# Reading a nanobody interface, mutation by mutation

The target is a phage-related protein, or possibly one domain of it: MYTVEFYETSAGESDVWDFLEELRLKSVTNKDARIQYNQMVFYIDLLSKNGTRMPDKITKNINEDIWELRPGNNRVFYFYYRDNTFVLLHHFRKKSMKTPSQEIERAKRERDDYKKRKDADKK

The starting binder is a 117-residue nanobody: QLQLVESGGGLVQAGGSMRLSCAASGFISDSQMGWHRQAPGKQRELVAKIMRFLTSYDDSVKGRFTISRDNTKNTVYLQMNSLKVEDTAVYYCAARTLEDDKFVYYWGQGTQVTVSS

Structure prediction before any mutation:
Amino acid sequence: MYTVEFYETSAGESDVWDFLEELRLKSVTNKDARIQYNQMVFYIDLLSKNGTRMPDKITKNINEDIWELRPGNNRVFYFYYRDNTFVLLHHFRKKSMKTPSQEIERAKRERDDYKKRKDADKK
Amino acid sequence: QLQLVESGGGLVQAGGSMRLSCAASGFISDSQMGWHRQAPGKQRELVAKIMRFLTSYDDSVKGRFTISRDNTKNTVYLQMNSLKVEDTAVYYCAARTLEDDKFVYYWGQGTQVTVSS
Repeated sequence: MYTVEFYETSAGESDVWDFLEELRLKSVTNKDARIQYNQMVFYIDLLSKNGTRMPDKITKNINEDIWELRPGNNRVFYFYYRDNTFVLLHHFRKKSMKTPSQEIERAKRERDDYKKRKDADKK
Repeated sequence: QLQLVESGGGLVQAGGSMRLSCAASGFISDSQMGWHRQAPGKQRELVAKIMRFLTSYDDSVKGRFTISRDNTKNTVYLQMNSLKVEDTAVYYCAARTLEDDKFVYYWGQGTQVTVSS
């Protein structure tokens, strides 16, 4: 089993967590939101159980140590941090076949920020 | 409507452990539940939150605190280990729900946690 963490900015904002909460709250009255929410939660659960050893339709290495979860038309960038921990960075909606370089660069900045703050907290 | 009742607070020595409980009067299975705390003269701050099996923690408590819930008992817990004097606060259980297309927070009355050196 792996731990799954949600990246937070220094201001405490978490893109993936907030998106999940939005979907959950809308799912009471909106079927599409319910489907998306269930897909997101299911794929996060698969990541926590299986790690990265899953088919490309579920998860894929994109660039360096940045990986992508692929729940439906949503994408969630993540990376492996030590001690059996995956860190979910941010989400975006797939609009085309090509992953925008802007999203990859954002994910790298989020990973680097996480590592910087987490390493500073080490004894 | 939804009522939240905290228990388990009290006085504890630094380095000690304590478990808070929050009993809910309604179904909380898929609700976002959380623990917040407010120290004297400070704003209430999020400590931990849980949505289904997903959890998130404030950096100041990661590795020391664990949020969990038991849906069969309709209860949410906060296990606090390696307590520090700066953890002294009133701890509040919170639920965030959607009512009439608006976010609604339900709060418990709070339970005092005091960590002595």

The site is mostly helical. On the target, Trp17 lies among other hydrophobic residues, including Phe6, Leu20, Val41 and Ile44. Nearby runs a charged stretch, with acidic Asp18, Glu21 and Glu22 followed by basic Arg24 and Lys26.

The nanobody's CDR2 loop covers the hydrophobic area, with Lys49, Met51, Leu54 and Ser56 all against target Trp17. CDR1 makes hydrogen bonds to target Trp17 and Arg24, while Arg96 in CDR3 forms a salt bridge with target Glu21.

All structures and outcomes here are computed predictions rather than laboratory measurements. Residues are numbered sequentially, without an antibody numbering scheme. Every mutation is in the binder, and each mutant is built from and compared with the working design, the best one so far.

## 1. Leu54Lys and Arg96Ile

Q: Is the Leu54Lys, Arg96Ile mutant predicted to bind less well than the starting design?

A: Yes, far less well. Leu54 normally rests against target Phe6 and Trp17, and Arg96 pairs with target Glu21. The mutant cannot be placed reliably on the target, so its contacts are unknown. Putting a charge among aromatic rings and removing a salt bridge could both hurt, but their effects cannot be separated here.

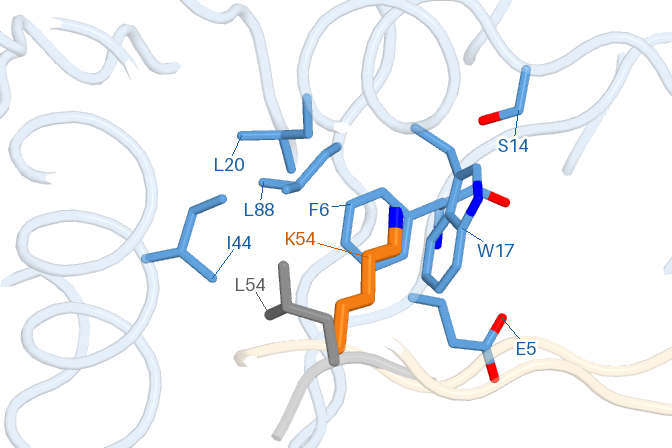
Leu54Lys laid onto the earlier pose, with the old side chain gray, the new one orange and target residues, including Phe6, Trp17 and Ile44, blue. Dashes in these pictures mark polar contacts in a single prediction; some don't hold up in repeat predictions, and the text doesn't count them.

## 2. Lys49Phe

Q: Is predicted binding diminished in the Lys49Phe mutant?

A: Yes, greatly. Lys49 lies along target Trp17, whereas the phenylalanine version has no dependable modelled position. An aromatic neighbour for tryptophan sounds attractive, but this spot may need the flexibility or positive charge of lysine.

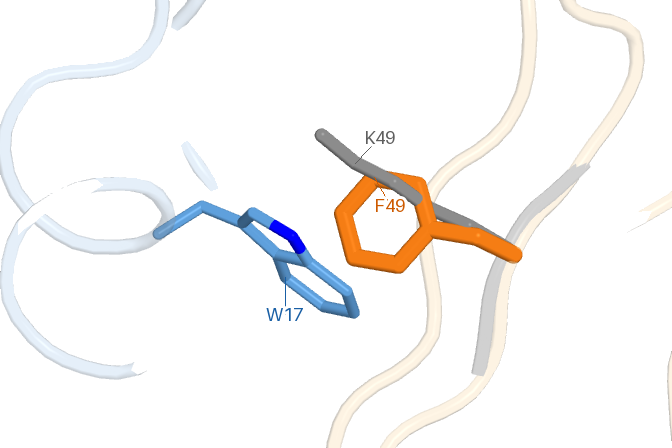
Lys49Phe laid onto the earlier pose, beside target Trp17.

## 3. Arg96Lys

Q: Does Arg96Lys leave the predicted affinity unchanged?

A: No, it rises sharply, and this becomes the working design. Lysine keeps the salt bridge to target Glu21 and also nestles against that residue. Elsewhere, binder Arg52 gains a hydrogen bond to target Asn38. The slimmer side chain may let this version of the nanobody seat more comfortably without giving up its charge.

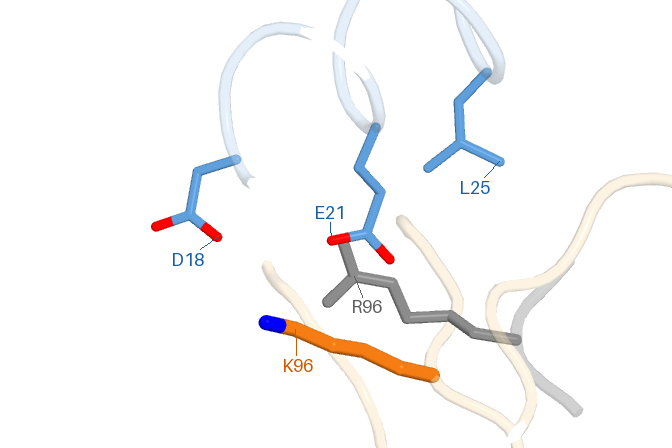
Arg96Lys with target Asp18, Glu21 and Leu25.

## 4. Ser31Tyr

Q: With Ser31Tyr, would the modelled complex be more or less stable?

A: About equally stable, so the mutation is not kept. Serine at this CDR1 position only grazes target Arg24, and tyrosine does the same. The added ring appears to find nothing more to hold in this pose.

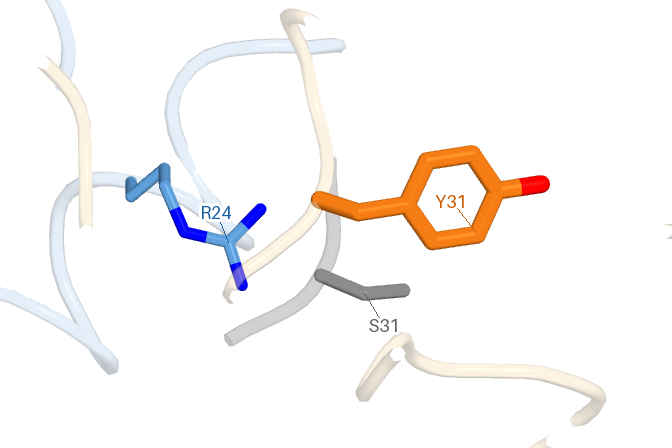
Ser31Tyr near target Arg24.

## 5. Asp30Gln

Q: Does Asp30Gln weaken or strengthen predicted binding?

A: It weakens it, so Asp30 stays in CDR1. Both versions make a backbone hydrogen bond with target Arg24, and the contacts do not explain the drop. Losing a negative charge in the neighbourhood of that arginine is one possible cause.

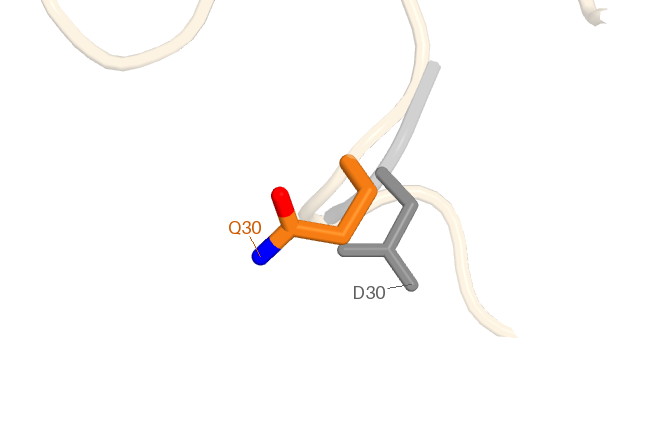
Asp30Gln, with the old binder laid onto the new pose and no target residue near enough to draw.

## 6. Gln32Gly

Q: Is Gln32Gly computed to be favourable or unfavourable for binding?

A: Favourable, and it joins Lys96 in the working design. Gln32 in CDR1 leans on target Trp17 and hydrogen-bonds to it, while glycine has only faint contact with target Glu21 and Arg24. Meanwhile, binder Lys96 gains a backbone hydrogen bond to target Arg24. Removing the side chain may give the loops room to settle, outweighing the lost contacts.

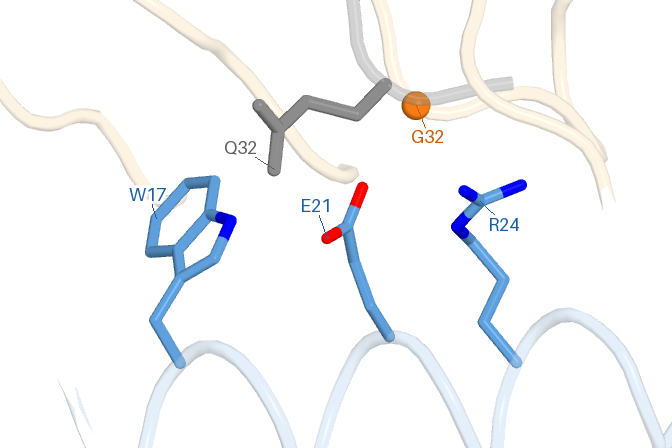
Gln32Gly with target Trp17, Glu21 and Arg24.

## 7. Asp30Trp and Leu54Ile

Q: Is the Asp30Trp, Leu54Ile mutant expected to bind less well than the working design?

A: Yes, by a wide margin. Position 30 trades its backbone hydrogen bond with target Arg24 for contact with target Val28. Position 54 keeps target Phe6 and Trp17 but shifts from Ile44 to Val41.

The changes spread. Binder Met51 loses target Tyr37, binder Phe53 loses target Asp45, and binder Lys96 loses its bond to target Arg24. A new salt bridge from binder Lys49 to target Glu8, and contact between binder Phe103 and target Glu21, apparently cannot compensate. Either mutation, or both, could be responsible.

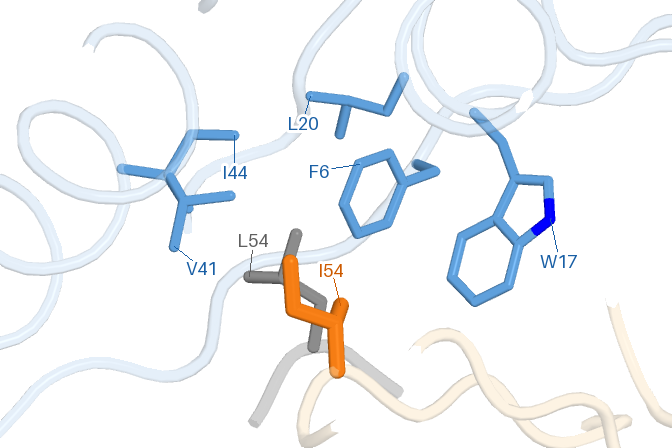
Leu54Ile among target Phe6, Trp17, Leu20, Val41 and Ile44.

## 8. Ser56Leu

Q: Is computed binding diminished by Ser56Leu?

A: No, it is about the same, and serine stays. Ser56 sits against target Trp17, and leucine keeps that contact while reaching target Glu8. A hydrocarbon side chain probably gains little from touching an acidic one.

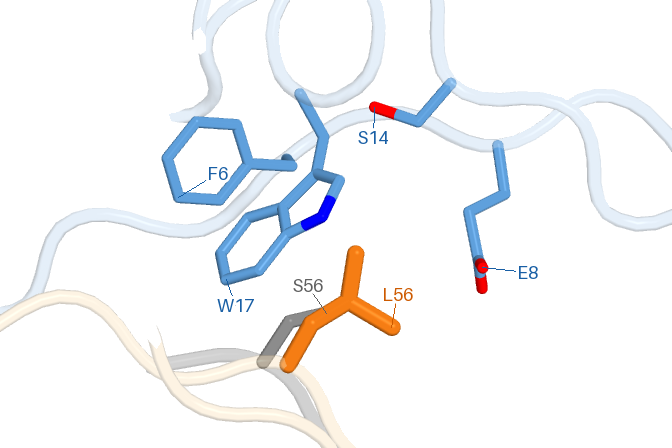
Ser56Leu with target Phe6, Glu8, Ser14 and Trp17.

## 9. Thr55Leu

Q: Does Thr55Leu leave the predicted affinity intact?

A: Yes, essentially unchanged, so the working design keeps threonine. Either side chain at this CDR2 position merely brushes target Val4, Phe6 and Trp17. Extra hydrophobicity generally pays when binding buries it, which seems not to happen here.

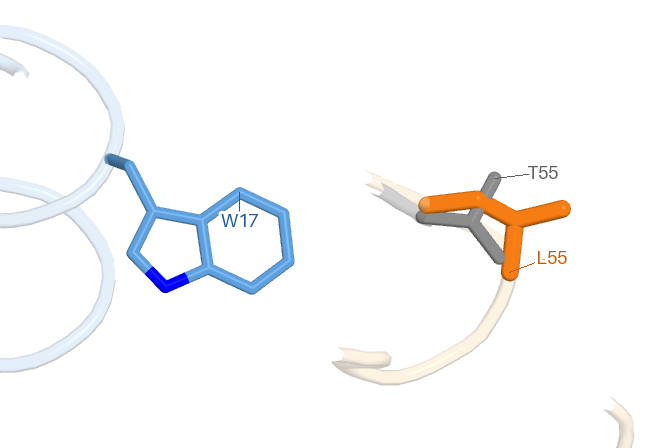
Thr55Leu near target Trp17.

## 10. Lys49Asn

Q: If Lys49Asn goes into the binder, is the modelled complex more or less stable?

A: Less stable. Asparagine still contacts target Trp17, as lysine does, but it is shorter and uncharged. Taken with Lys49Phe, this suggests that the position suits a long, positive side chain, able to lie along the ring and reach toward target Glu8.

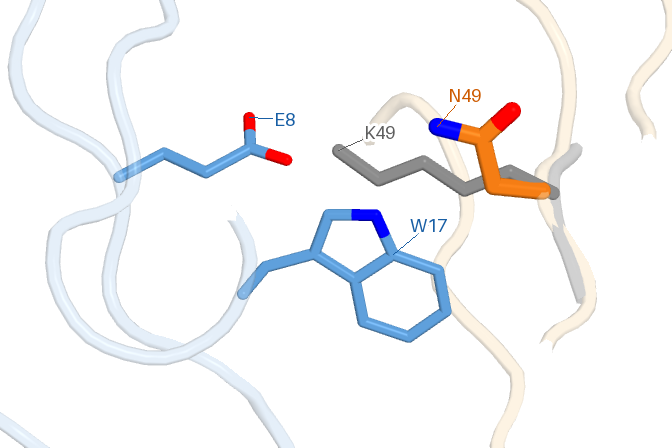
Lys49Asn with target Glu8 and Trp17.

## 11. Ser56Val

Q: Is Ser56Val predicted to weaken or strengthen binding?

A: Neither; it holds about steady and is not adopted. Valine adds target Phe6 to the existing Trp17 contact. In CDR3, Leu98 now meets target Lys26 and Phe103 meets target Glu22. A broader footprint need not mean a better design.

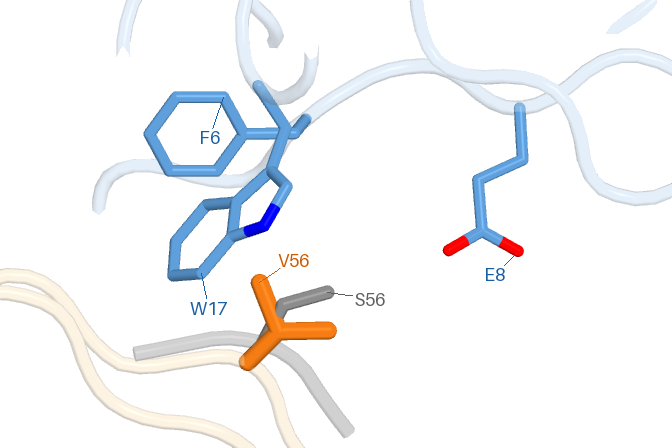
Ser56Val with target Phe6, Glu8 and Trp17.

## 12. Ser56Ile

Q: Is Ser56Ile favourable or unfavourable for predicted binding?

A: Neither; it looks neutral, and serine remains. Isoleucine reaches target Phe6 as well as Trp17, and brings the same CDR3 contacts as valine. However, binder Leu54 loses target Ile44, and binder Lys96 loses its backbone bond to target Arg24. Position 56 seems to tolerate aliphatic side chains without rewarding them.

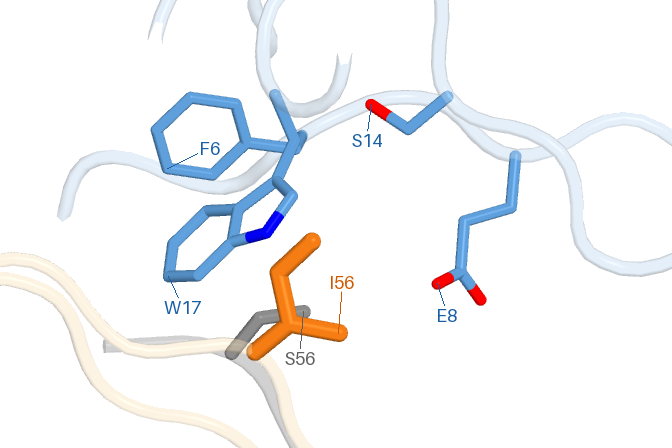
Ser56Ile with target Phe6, Glu8, Ser14 and Trp17.

## 13. Thr55Trp

Q: Is the Thr55Trp mutant predicted to bind less well than the working design?

A: Yes, less well. Threonine skims target Val4, Phe6 and Trp17, and tryptophan skims only the latter two, although binder Lys49 gains a salt bridge to target Glu8. These contacts offer no clear explanation. Since leucine is tolerated, the much larger ring may be awkward for the loop to accommodate.

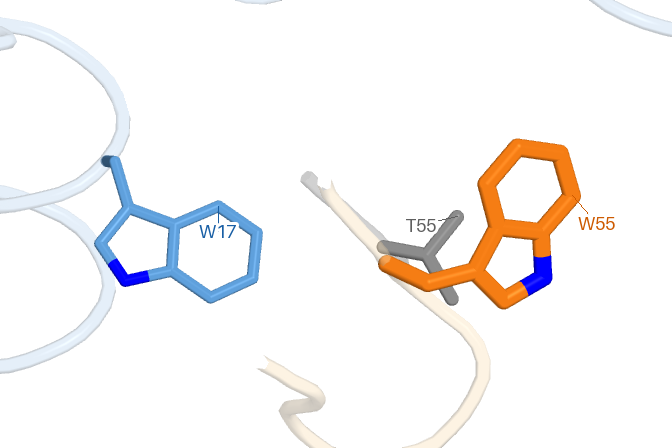
Thr55Trp near target Trp17.

## 14. Thr97Trp

Q: Is modelled binding diminished in the Thr97Trp mutant?

A: Yes, severely. This CDR3 position hardly reaches target Leu25 with either side chain. The losses appear elsewhere: binder Lys96 gives up its backbone bond to target Arg24, and binder Leu54 parts from target Ile44. The bulky ring may distort CDR3 and shift how the nanobody sits.

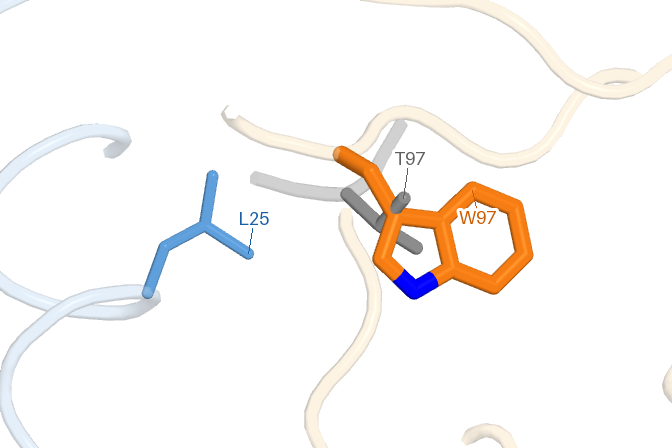
Thr97Trp near target Leu25.

## 15. Leu54Ile

Q: Does Leu54Ile alone leave the computed affinity intact?

A: No, it drops, and leucine stays. Isoleucine retains target Phe6, Trp17 and Ile44 and even adds Val41, so lost partners are not the explanation. Branching closer to the backbone may fit this hydrophobic patch less comfortably. The drop is milder than in mutant 7, suggesting that Asp30Trp adds to the damage there.

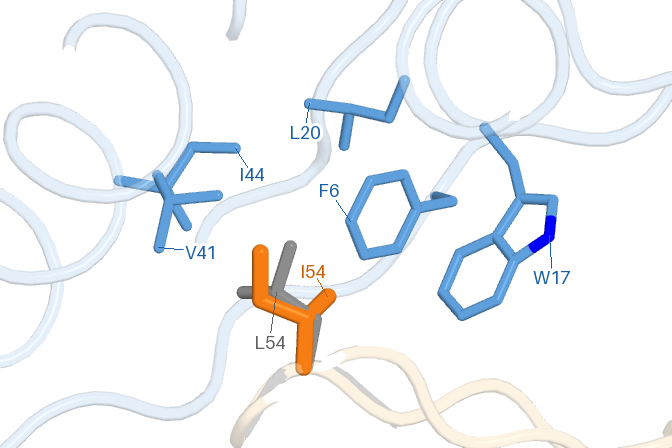
Leu54Ile with target Phe6, Trp17, Leu20, Val41 and Ile44.

## 16. Arg52Asp

Q: Would Arg52Asp make the predicted complex more or less stable?

A: More stable, and it enters the working design. Arg52 in CDR2 lies against target Tyr37 and hydrogen-bonds to target Asn38. Aspartate instead contacts target Arg24 and Tyr37, forming a salt bridge with the first and a hydrogen bond with the second. Reversing the charge plausibly suits a spot so close to an arginine.

Elsewhere the picture is mixed. Binder Lys49 pairs with target Glu8 and binder Leu98 reaches target Lys26, but binder Arg69 comes near the like charge of target Arg24. Binder Met51, Phe53 and Leu54 lose target Tyr37, Asp45 and Ile44, respectively.

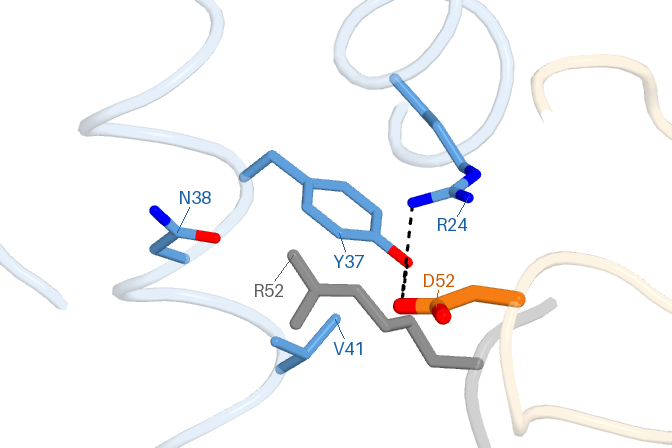
Arg52Asp with target Arg24, Tyr37, Asn38 and Val41.

## 17. Ser31Tyr and Lys96Arg

Q: Are Ser31Tyr and Lys96Arg together favourable or unfavourable for predicted binding?

A: Favourable, and both are kept. Ser31 has only glancing contact with target Leu25, whereas Tyr31 makes a backbone hydrogen bond with target Arg24. Lys96 by now bridges to target Asp18 and Glu21, and arginine preserves both salt bridges, though it loses the snug fit against Glu21.

Binder Leu98 gains target Glu22, and binder Asp101 pairs with target Lys26. Target Arg24 loses its contact and salt bridge with binder Asp52, but is also no longer close to binder Arg69.

Neither mutation can take the credit alone. In earlier designs, Ser31Tyr is neutral and lysine far outperforms arginine, so their effects seem to depend on each other or on the surrounding sequence.

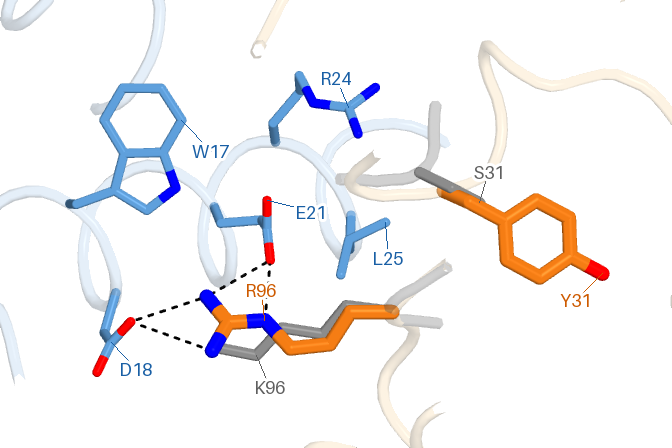
Lys96Arg and Ser31Tyr with target Trp17, Asp18, Glu21, Arg24 and Leu25.

## What this target wants from a binder

The best design of the series is mutant 17: QLQLVESGGGLVQAGGSMRLSCAASGFISDYGMGWHRQAPGKQRELVAKIMDFLTSYDDSVKGRFTISRDNTKNTVYLQMNSLKVEDTAVYYCAARTLEDDKFVYYWGQGTQVTVSS

It differs from the start by Ser31Tyr, Gln32Gly and Arg52Asp, with position 96 back at arginine. It is predicted to bind far better than the start, and its interface is modelled with confidence.

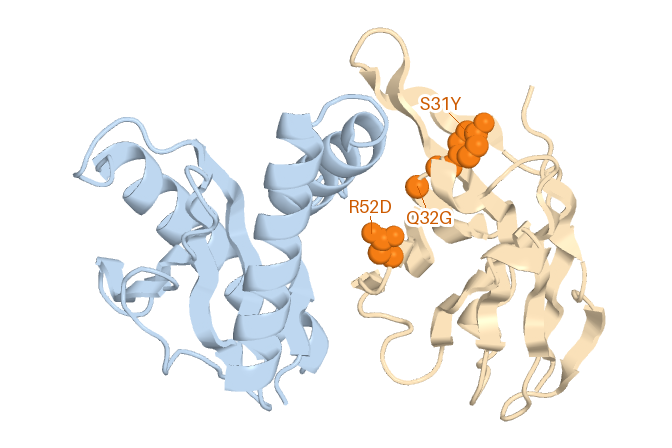
The whole final complex, with the target pale blue, the binder pale orange and the side chains that differ from the start as orange spheres.

The predictions favor a hydrophobic centre built around target Trp17. Binder position 54 does best with leucine, which also meets target Phe6. Position 49 does best with lysine, which lies along the tryptophan and pairs with target Glu8. Binder Met51 spans target Trp17, Leu20, Glu21, Arg24 and Tyr37, although no mutant tests it.

Around that centre, they favor complementary charges and hydrogen bonds. Binder position 96 calls for a positive side chain facing target Asp18 and Glu21, with lysine or arginine preferred according to context. Aspartate beats arginine at 52, where it ends up hydrogen-bonded to target Tyr37. CDR1 holds target Arg24 through backbone hydrogen bonds at Ser29 and Tyr31, and does better with glycine than glutamine at 32. In CDR3, Leu98 and Phe103 cover the target helix, while Asp101 pairs with target Lys26.

The predictions argue against tryptophan at the binder's peripheral positions 55 and 97, and against the tested replacements for Asp30, Lys49 and Leu54, even one as mild as isoleucine for leucine. They also give no reason to add hydrophobic bulk at 56, where larger side chains touch more of the target without improving predicted binding.